User: The target is an anti-sigma factor antagonist from Acidithiobacillus: MSLDIQQEVCAGRLQIHLSGELDIYAAATLRESLQQIVSQHHEIEILLADVSEVDGAGLQVLVAAKNEALRQGVRLSLSDHSVAVVNALQLCRLDRFFGDPIVLTKEMP

The starting design is a 73-residue minibinder: SFQLFFDMNRYIQEVIEEFKEVDPENQKKLDELKEKMEKLKKDYEEGKKSYDEAWDELAKILNEEFDLLKKMQ

The two are predicted to dock like this:
Amino acid sequence: MSLDIQQEVCAGRLQIHLSGELDIYAAATLRESLQQIVSQHHEIEILLADVSEVDGAGLQVLVAAKNEALRQGVRLSLSDHSVAVVNALQLCRLDRFFGDPIVLTKEMP
Amino acid sequence: SFQLFFDMNRYIQEVIEEFKEVDPENQKKLDELKEKMEKLKKDYEEGKKSYDEAWDELAKILNEEFDLLKKMQ
């Protein structure tokens, strides 16, 4: 169990730093945190540079957070994608769902 | 709504199907996951499963699909 979640307000938006394994073992805690955060903030950025592993349950949580943000009119974006996150999104063809820029060596489909 | 997650799962299954010629064991696993997903969708739409129950079951299905994708690369 090794997902760390750090929050910081920067330039009027909430930044959430995720570090470690974004997986089924972390999913429940992250889901609860993101549900509260989306209900409390207008603009949210999830920073993924330190995410070392991602599984399907982790992706489900990110999709859920984005969907809830859209429903509530909250801006939620993903940034600083690690290789693990990019590989996971591209493997599942979910990179376009989030609509965020990905700074990587592989072209987006 | 929960439909987005069913759509997400469908996209992942389509990606896996692009690799289905790899071997019969992986195809059998994919067929099992498709059946699980269709049953889950039906049960949720009919009110037989709560949002949280469907969430948990889908998370497990997505993990199995993700593992299959990794194995097939």

Where do they meet?

Reply: The site is mostly helical. The binder's third helix lays Trp55 against target Arg31, Gln60, Val61 and Ala64, Asn63 against target Asp55, and Phe66 against a largely nonpolar patch that includes target Leu59, Ala88, Leu91 and Cys92. Its first helix and the preceding loop reach target Val63, Arg93, Leu94 and Phe97. All structures and outcomes here come from computation, not experiment.

User: What does changing binder asparagine 63 to glutamate do?

Reply: The mutant scores below the starting design, which remains the reference, meaning the best design so far. Asn63 hydrogen bonds to target Asp55 and the backbone of Gly56 and Ala57. Glutamate touches target Ile24 but loses those bonds and brings a negative charge near Asp55, probably a repulsive pairing.

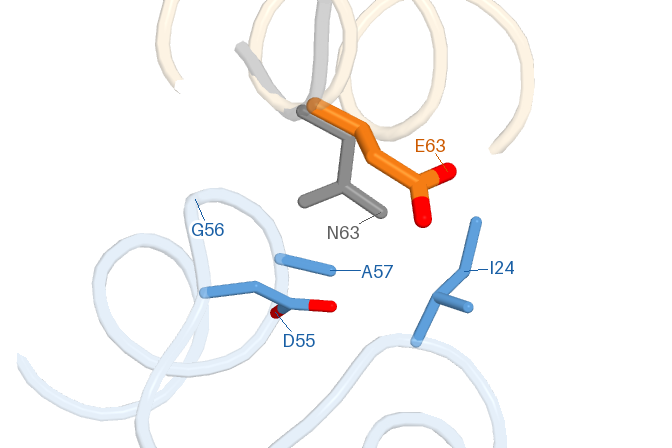
Asparagine 63 (gray) to glutamate (orange), with target Ile24, Asp55, Gly56 and Ala57 in blue. Each close-up shows one of several predicted models, with close polar atoms joined by dashes; only those that persist from model to model count as bonds in the text.

User: And tryptophan 55 to glutamine?

Reply: Predicted binding is reduced. Glutamine hydrogen bonds to target Gln60 but gives up the ring's broad packing, which likely matters more. The salt bridge from binder Asp52 to target Arg31 also disappears.

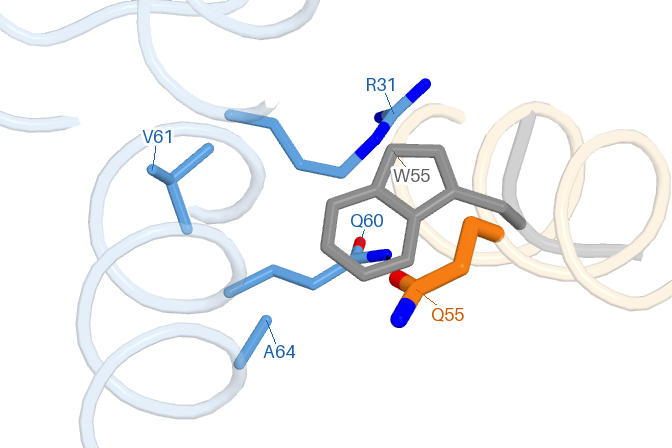
Tryptophan 55 to glutamine, with target Arg31, Gln60, Val61 and Ala64.

User: What about phenylalanine 19 to tyrosine?

Reply: Predicted binding is essentially unchanged, so the reference stays. This loop phenylalanine has no consistent contact with the target, and tyrosine only grazes target Leu91.

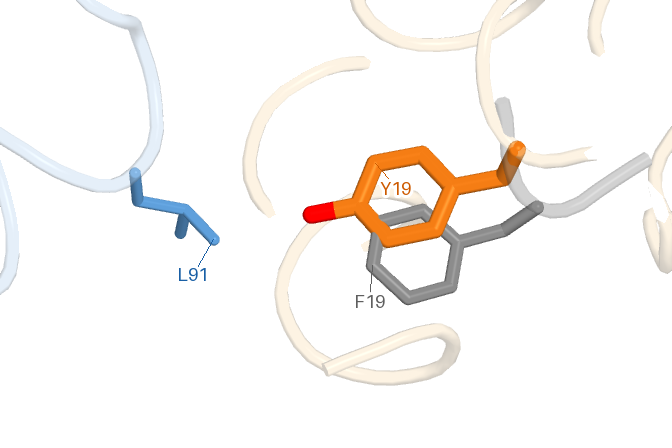
Phenylalanine 19 to tyrosine, near target Leu91.

User: How does asparagine 63 to leucine fare?

Reply: It comes out far behind in the prediction. Leucine rests against target Ile24 and Asp55, but its side chain cannot form hydrogen bonds. Both a charged and a nonpolar replacement lose ground, suggesting that the amide's bonds are what this spot needs.

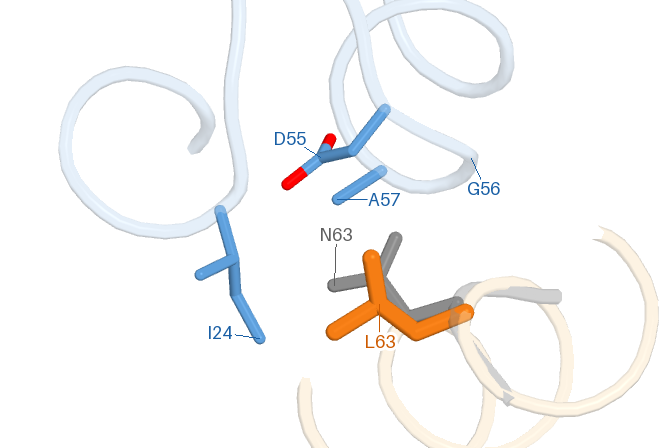
Asparagine 63 to leucine, with target Ile24, Asp55, Gly56 and Ala57.

User: Suppose glutamate 14 goes to lysine and aspartate 56 to glutamate.

Reply: The mutant scores about level with the reference and is not kept. Neither position, in the first and third helices respectively, holds a target contact before or after. Binder Trp55 loses target Ala64, and binder Ala59 its backbone hydrogen bond to target Gln60, at no evident cost.

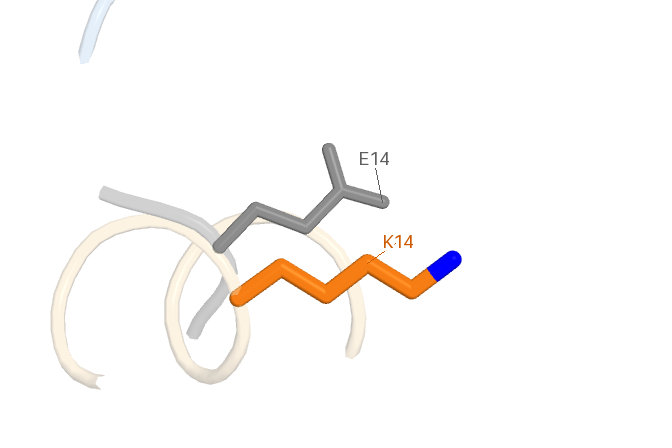
Glutamate 14 to lysine, with no target residue near enough to draw.

User: What happens with phenylalanine 66 to glutamine?

Reply: This mutant is less likely to bind, by the model. Glutamine still touches target Leu91 and Cys92 and bonds to the Gly56 backbone, but no longer reaches Asp55, Leu59 or Ala88. Binder Asn63 also loses its bond to target Ala57. An amide seems a poor substitute for a ring on this nonpolar patch.

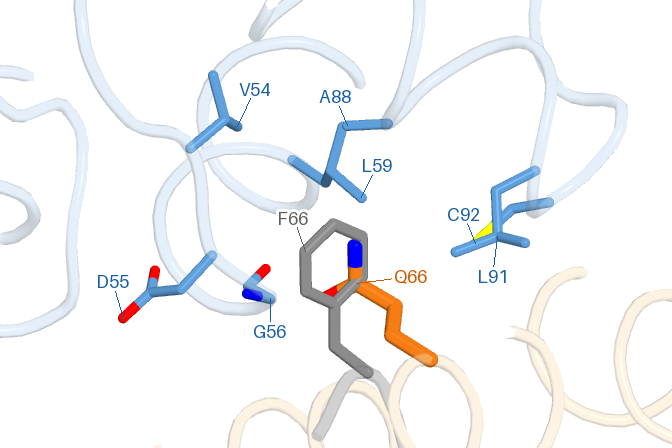
Phenylalanine 66 to glutamine, with target residues including Gly56, Leu59, Ala88, Leu91 and Cys92.

User: And leucine 69 to glutamine, a turn further along?

Reply: The substitution is computed to be unfavorable. Leucine lies against target Leu91 and Cys92. Glutamine keeps Leu91 and hydrogen bonds to its backbone, but loses Cys92. The new bond may not repay the cost of taking a polar group out of water.

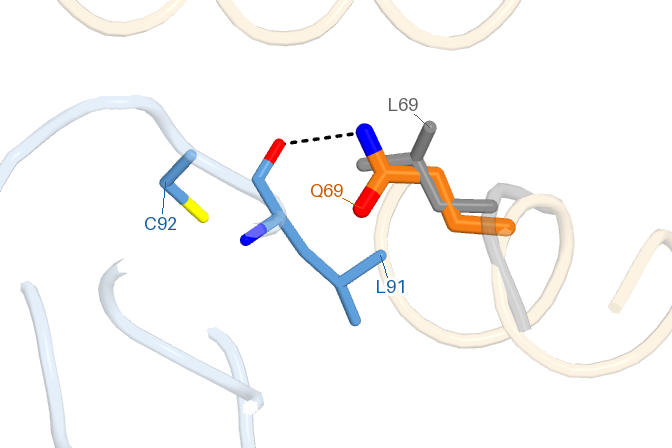
Leucine 69 to glutamine, with target Leu91 and Cys92.

User: What about lysine 70 to tyrosine?

Reply: It scores below the reference. Lysine only brushes target Leu91, whereas tyrosine settles against it, and binder Tyr51 gains target Arg31. However, binder Phe66 loses Leu91, so the new ring may compete with a more useful contact.

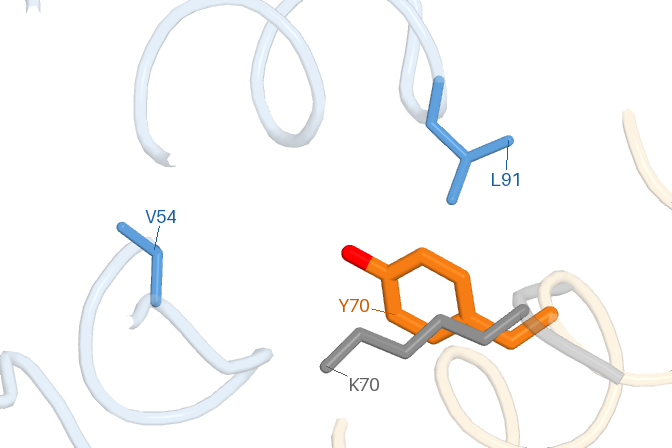
Lysine 70 to tyrosine, with target Val54 and Leu91.

User: In the binder's opening loop, what does phenylalanine 5 to glutamine do?

Reply: Predicted binding is improved, and this mutant becomes the reference. Phenylalanine touches target Gln60, Val63 and Ala64, while glutamine keeps Ala64 and hydrogen bonds to the Gln60 backbone. Binder Met8 gains target Gln60, though binder Trp55 loses target Ala64. A flexible polar residue may let this end of the binder settle better.

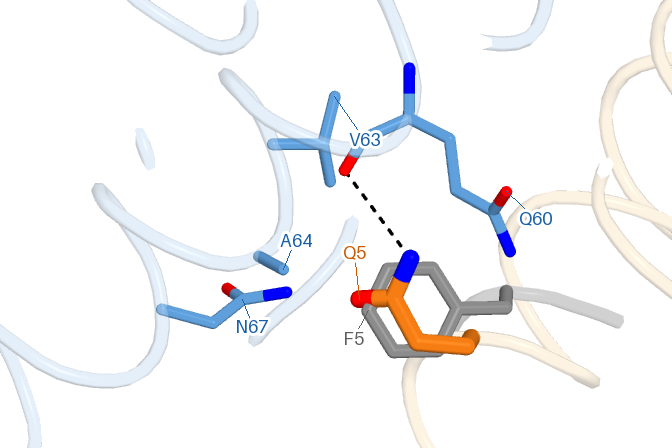
Phenylalanine 5 to glutamine, with target Gln60, Val63, Ala64 and Asn67.

User: With Gln5 in place, how does tryptophan 55 to phenylalanine compare?

Reply: It comes out about even in the prediction, and tryptophan stays. The smaller ring covers the same target Arg31, Gln60 and Val61, plus Ala64. Elsewhere, binder Leu4 gains target Val63 and Phe97, while binder Tyr11 loses target Arg93 and Leu94. Given the glutamine result at 55, an aromatic face appears to be what counts.

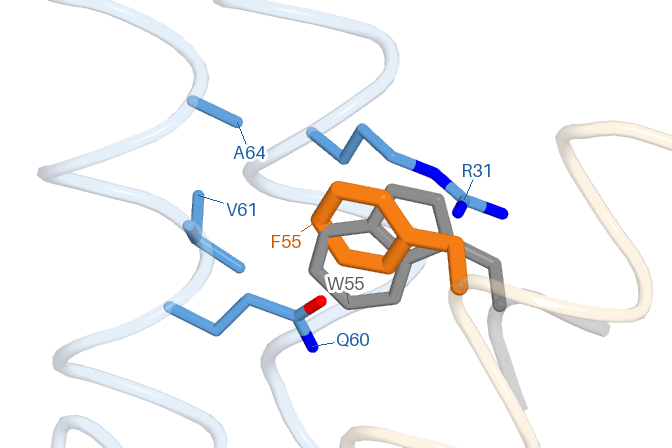
Tryptophan 55 to phenylalanine, with target Arg31, Gln60, Val61 and Ala64.

User: And leucine 69 to phenylalanine?

Reply: This scores far below the reference. The ring keeps target Leu91 but loses Cys92, as glutamine does. Distant contacts shift too: binder Trp55 and Leu58 gain packing, but binder Leu4 leaves target Asn67, and binder Met8 leaves target Leu59 and Gln60. The bulkier ring may disturb how the binder sits.

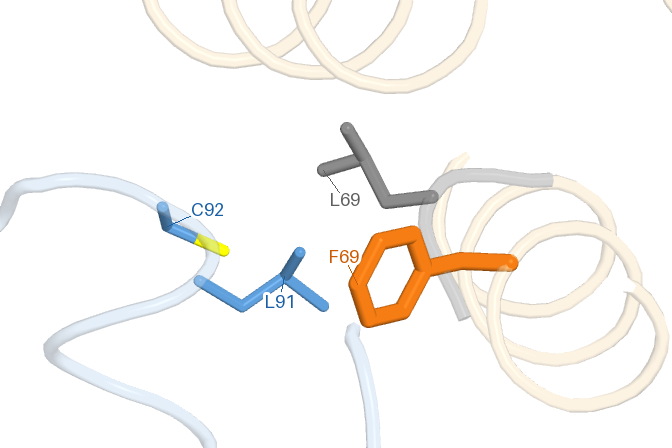
Leucine 69 to phenylalanine, with target Leu91 and Cys92.

User: What about methionine 8 to phenylalanine together with phenylalanine 66 to tyrosine?

Reply: The pair comes out ahead in the prediction, and both enter the reference. In the first helix, Phe8 keeps target Gln60 and Val63 and exchanges Leu59 for Leu94. Tyr66 covers the same patch as before. Binder Tyr11 gains a hydrogen bond to the target Cys92 backbone, while binder Ala59 and Leu69 lose target Ala57 and Cys92, respectively. Neither substitution can be credited alone.

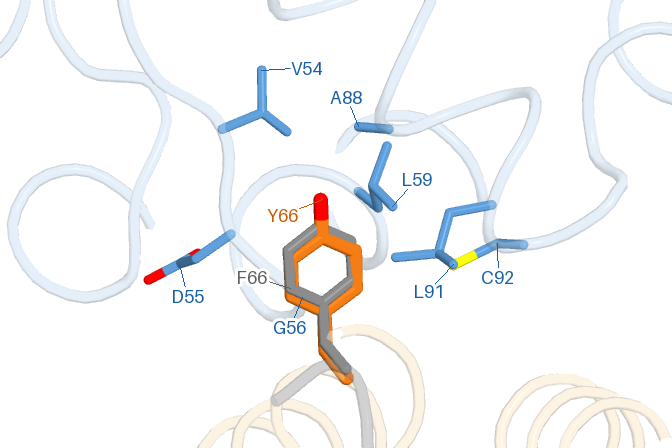
Phenylalanine 66 to tyrosine, with target residues including Asp55, Leu59, Ala88, Leu91 and Cys92.

User: What does glutamate 18 to aspartate do?

Reply: Predicted binding holds steady, and glutamate stays. Both acids form a salt bridge from the first helix to target Arg93, whose long side chain can presumably accommodate either.

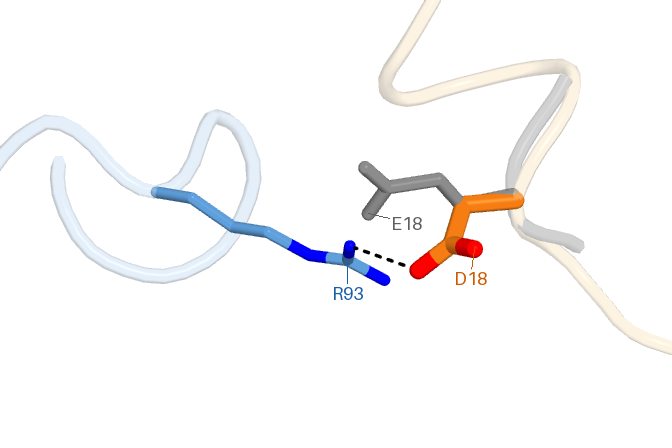
Glutamate 18 to aspartate, with target Arg93.

User: And isoleucine 12 to glutamate?

Reply: By the model, the mutant is less likely to bind. Isoleucine touches target Cys92, whereas glutamate finds no lasting partner, and binder Tyr11 loses its bonds to the backbone of target Cys92 and Arg93. Binder Phe2 gains packing elsewhere, but a charge probably suits this nonpolar spot poorly.

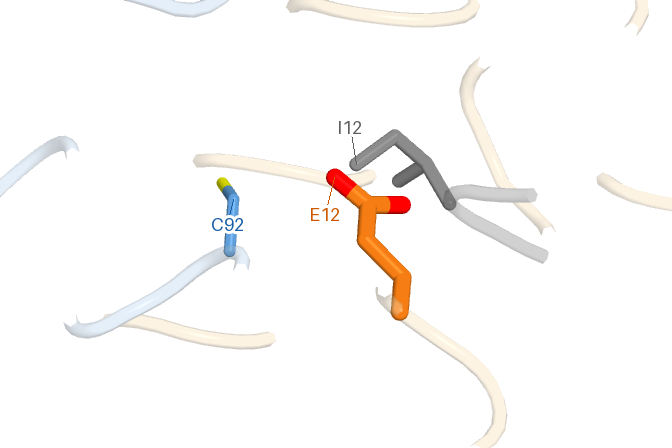
Isoleucine 12 to glutamate, with target Cys92.

User: How does glutamine 5 to arginine fare?

Reply: It scores above the reference and replaces it. Arginine leaves target Gln60 and Ala64 to lie against Asn67. Binder Phe2 gains packing with target Arg31 and Leu34 and a backbone hydrogen bond to Gln35, while binder Leu4 and Tyr11 lose contacts. Much the same rearrangement accompanies glutamate at 12, so these contacts do not fully explain the gain.

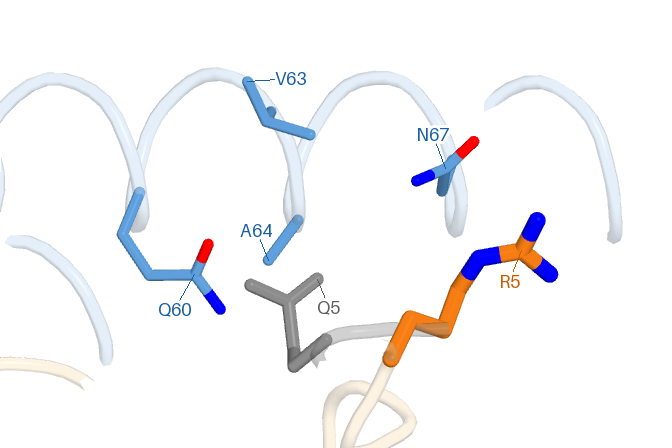
Glutamine 5 to arginine, with target Gln60, Val63, Ala64 and Asn67.

User: What about phenylalanine 2 to valine with tyrosine 66 to glutamine?

Reply: Predicted binding is greatly reduced, and the model cannot place the binder reliably. In the reference, Phe2 spreads over target Arg31, Leu34, Gln35, Ala64, Ala65 and Glu68, while Tyr66 covers the patch around target Leu91. Removing both rings plausibly removes two anchors, though their shares cannot be separated.

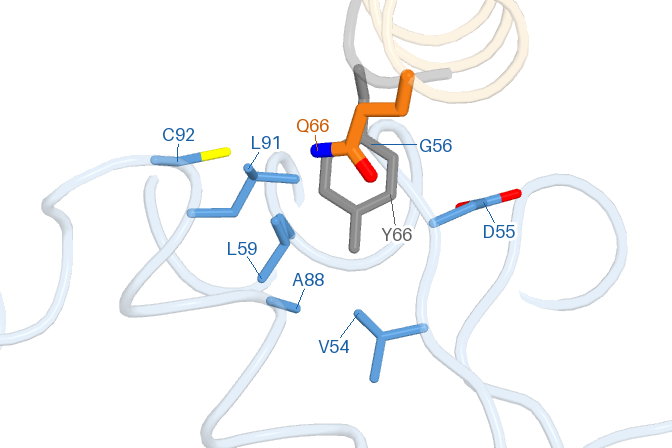
Tyrosine 66 to glutamine, with the mutant overlaid on the earlier pose near target Leu59, Ala88, Leu91 and Cys92.

User: And aspartate 7 to leucine with phenylalanine 8 to methionine?

Reply: The combination is computed to be strongly unfavorable. Leu7 trades a hydrogen bond to target Asn67 for contact with Val63 and Ala64. Met8 holds none of the ring's contacts with target Gly56, Leu59, Gln60, Val63, Cys92 and Leu94. Binder Phe6 now meets target Asn67 and Phe97, suggesting that the first helix shifts. Either substitution could contribute.

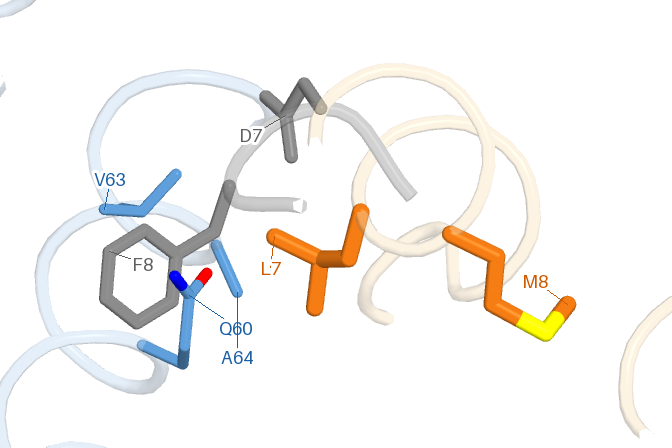
Aspartate 7 to leucine and phenylalanine 8 to methionine, with the old binder overlaid on the new pose near target Gln60, Val63 and Ala64.

User: What about aspartate 7 to isoleucine with glutamine 73 to isoleucine?

Reply: Predicted binding is about the same, so neither is kept. Ile7 replaces the hydrogen bond with packing against target Val63, Asn67 and Phe97, and the binder's terminal residue touches target Leu91 either way. Asp7 thus seems replaceable, which hints that losing Phe8 matters more in the previous mutant.

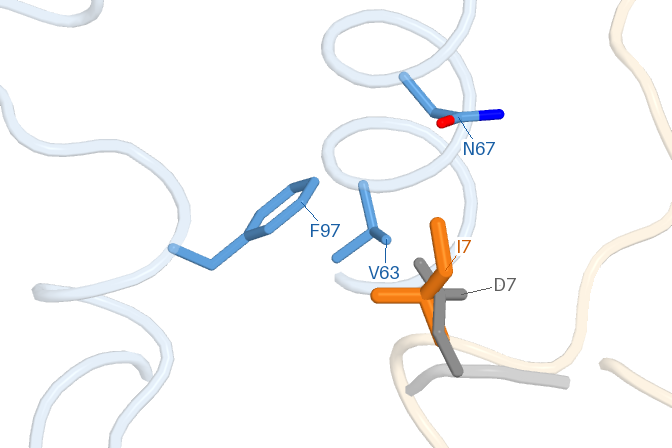
Aspartate 7 to isoleucine, with target Val63, Asn67 and Phe97.

User: Which design is best overall?

Reply: The one carrying phenylalanine 5 to arginine, methionine 8 to phenylalanine and phenylalanine 66 to tyrosine. It scores far above the start, with a confidently predicted interface. Its sequence is: SFQLRFDFNRYIQEVIEEFKEVDPENQKKLDELKEKMEKLKKDYEEGKKSYDEAWDELAKILNEEYDLLKKMQ

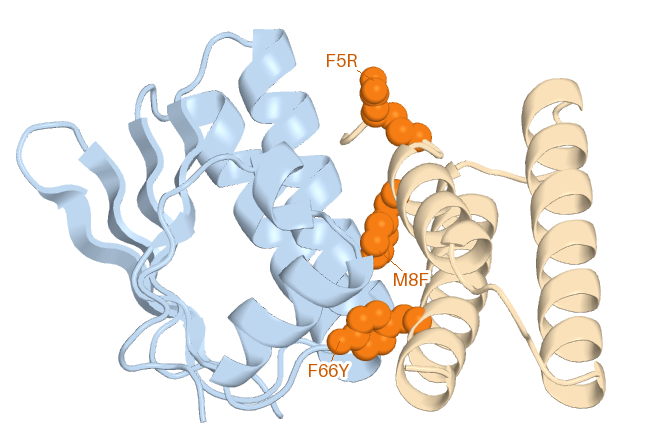
The final complex, with the target pale blue, the binder pale orange and the side chains changed from the start as orange spheres.

User: What does this target want from a binder?

Reply: The predictions favor aromatic rings on its helical surface: tryptophan or phenylalanine at binder position 55 against target Arg31 and Val61, and a ring at 66 against target Leu59, Leu91 and Cys92. Binder Phe8 and Phe2 also pack broadly, though neither is varied alone.

Among polar contacts, they favor binder Asn63 bonding to target Asp55 and the adjacent backbone, and accept either acid at 18 opposite target Arg93. At binder position 5 they prefer a flexible polar side chain, especially arginine, while 12 and 69 do best with their original isoleucine and leucine.

They argue against glutamate at binder positions 12 or 63, leucine at 63, phenylalanine at 69 and tyrosine at 70. They also disfavor glutamine at 55, 66 or 69, where a new hydrogen bond comes at the expense of packing.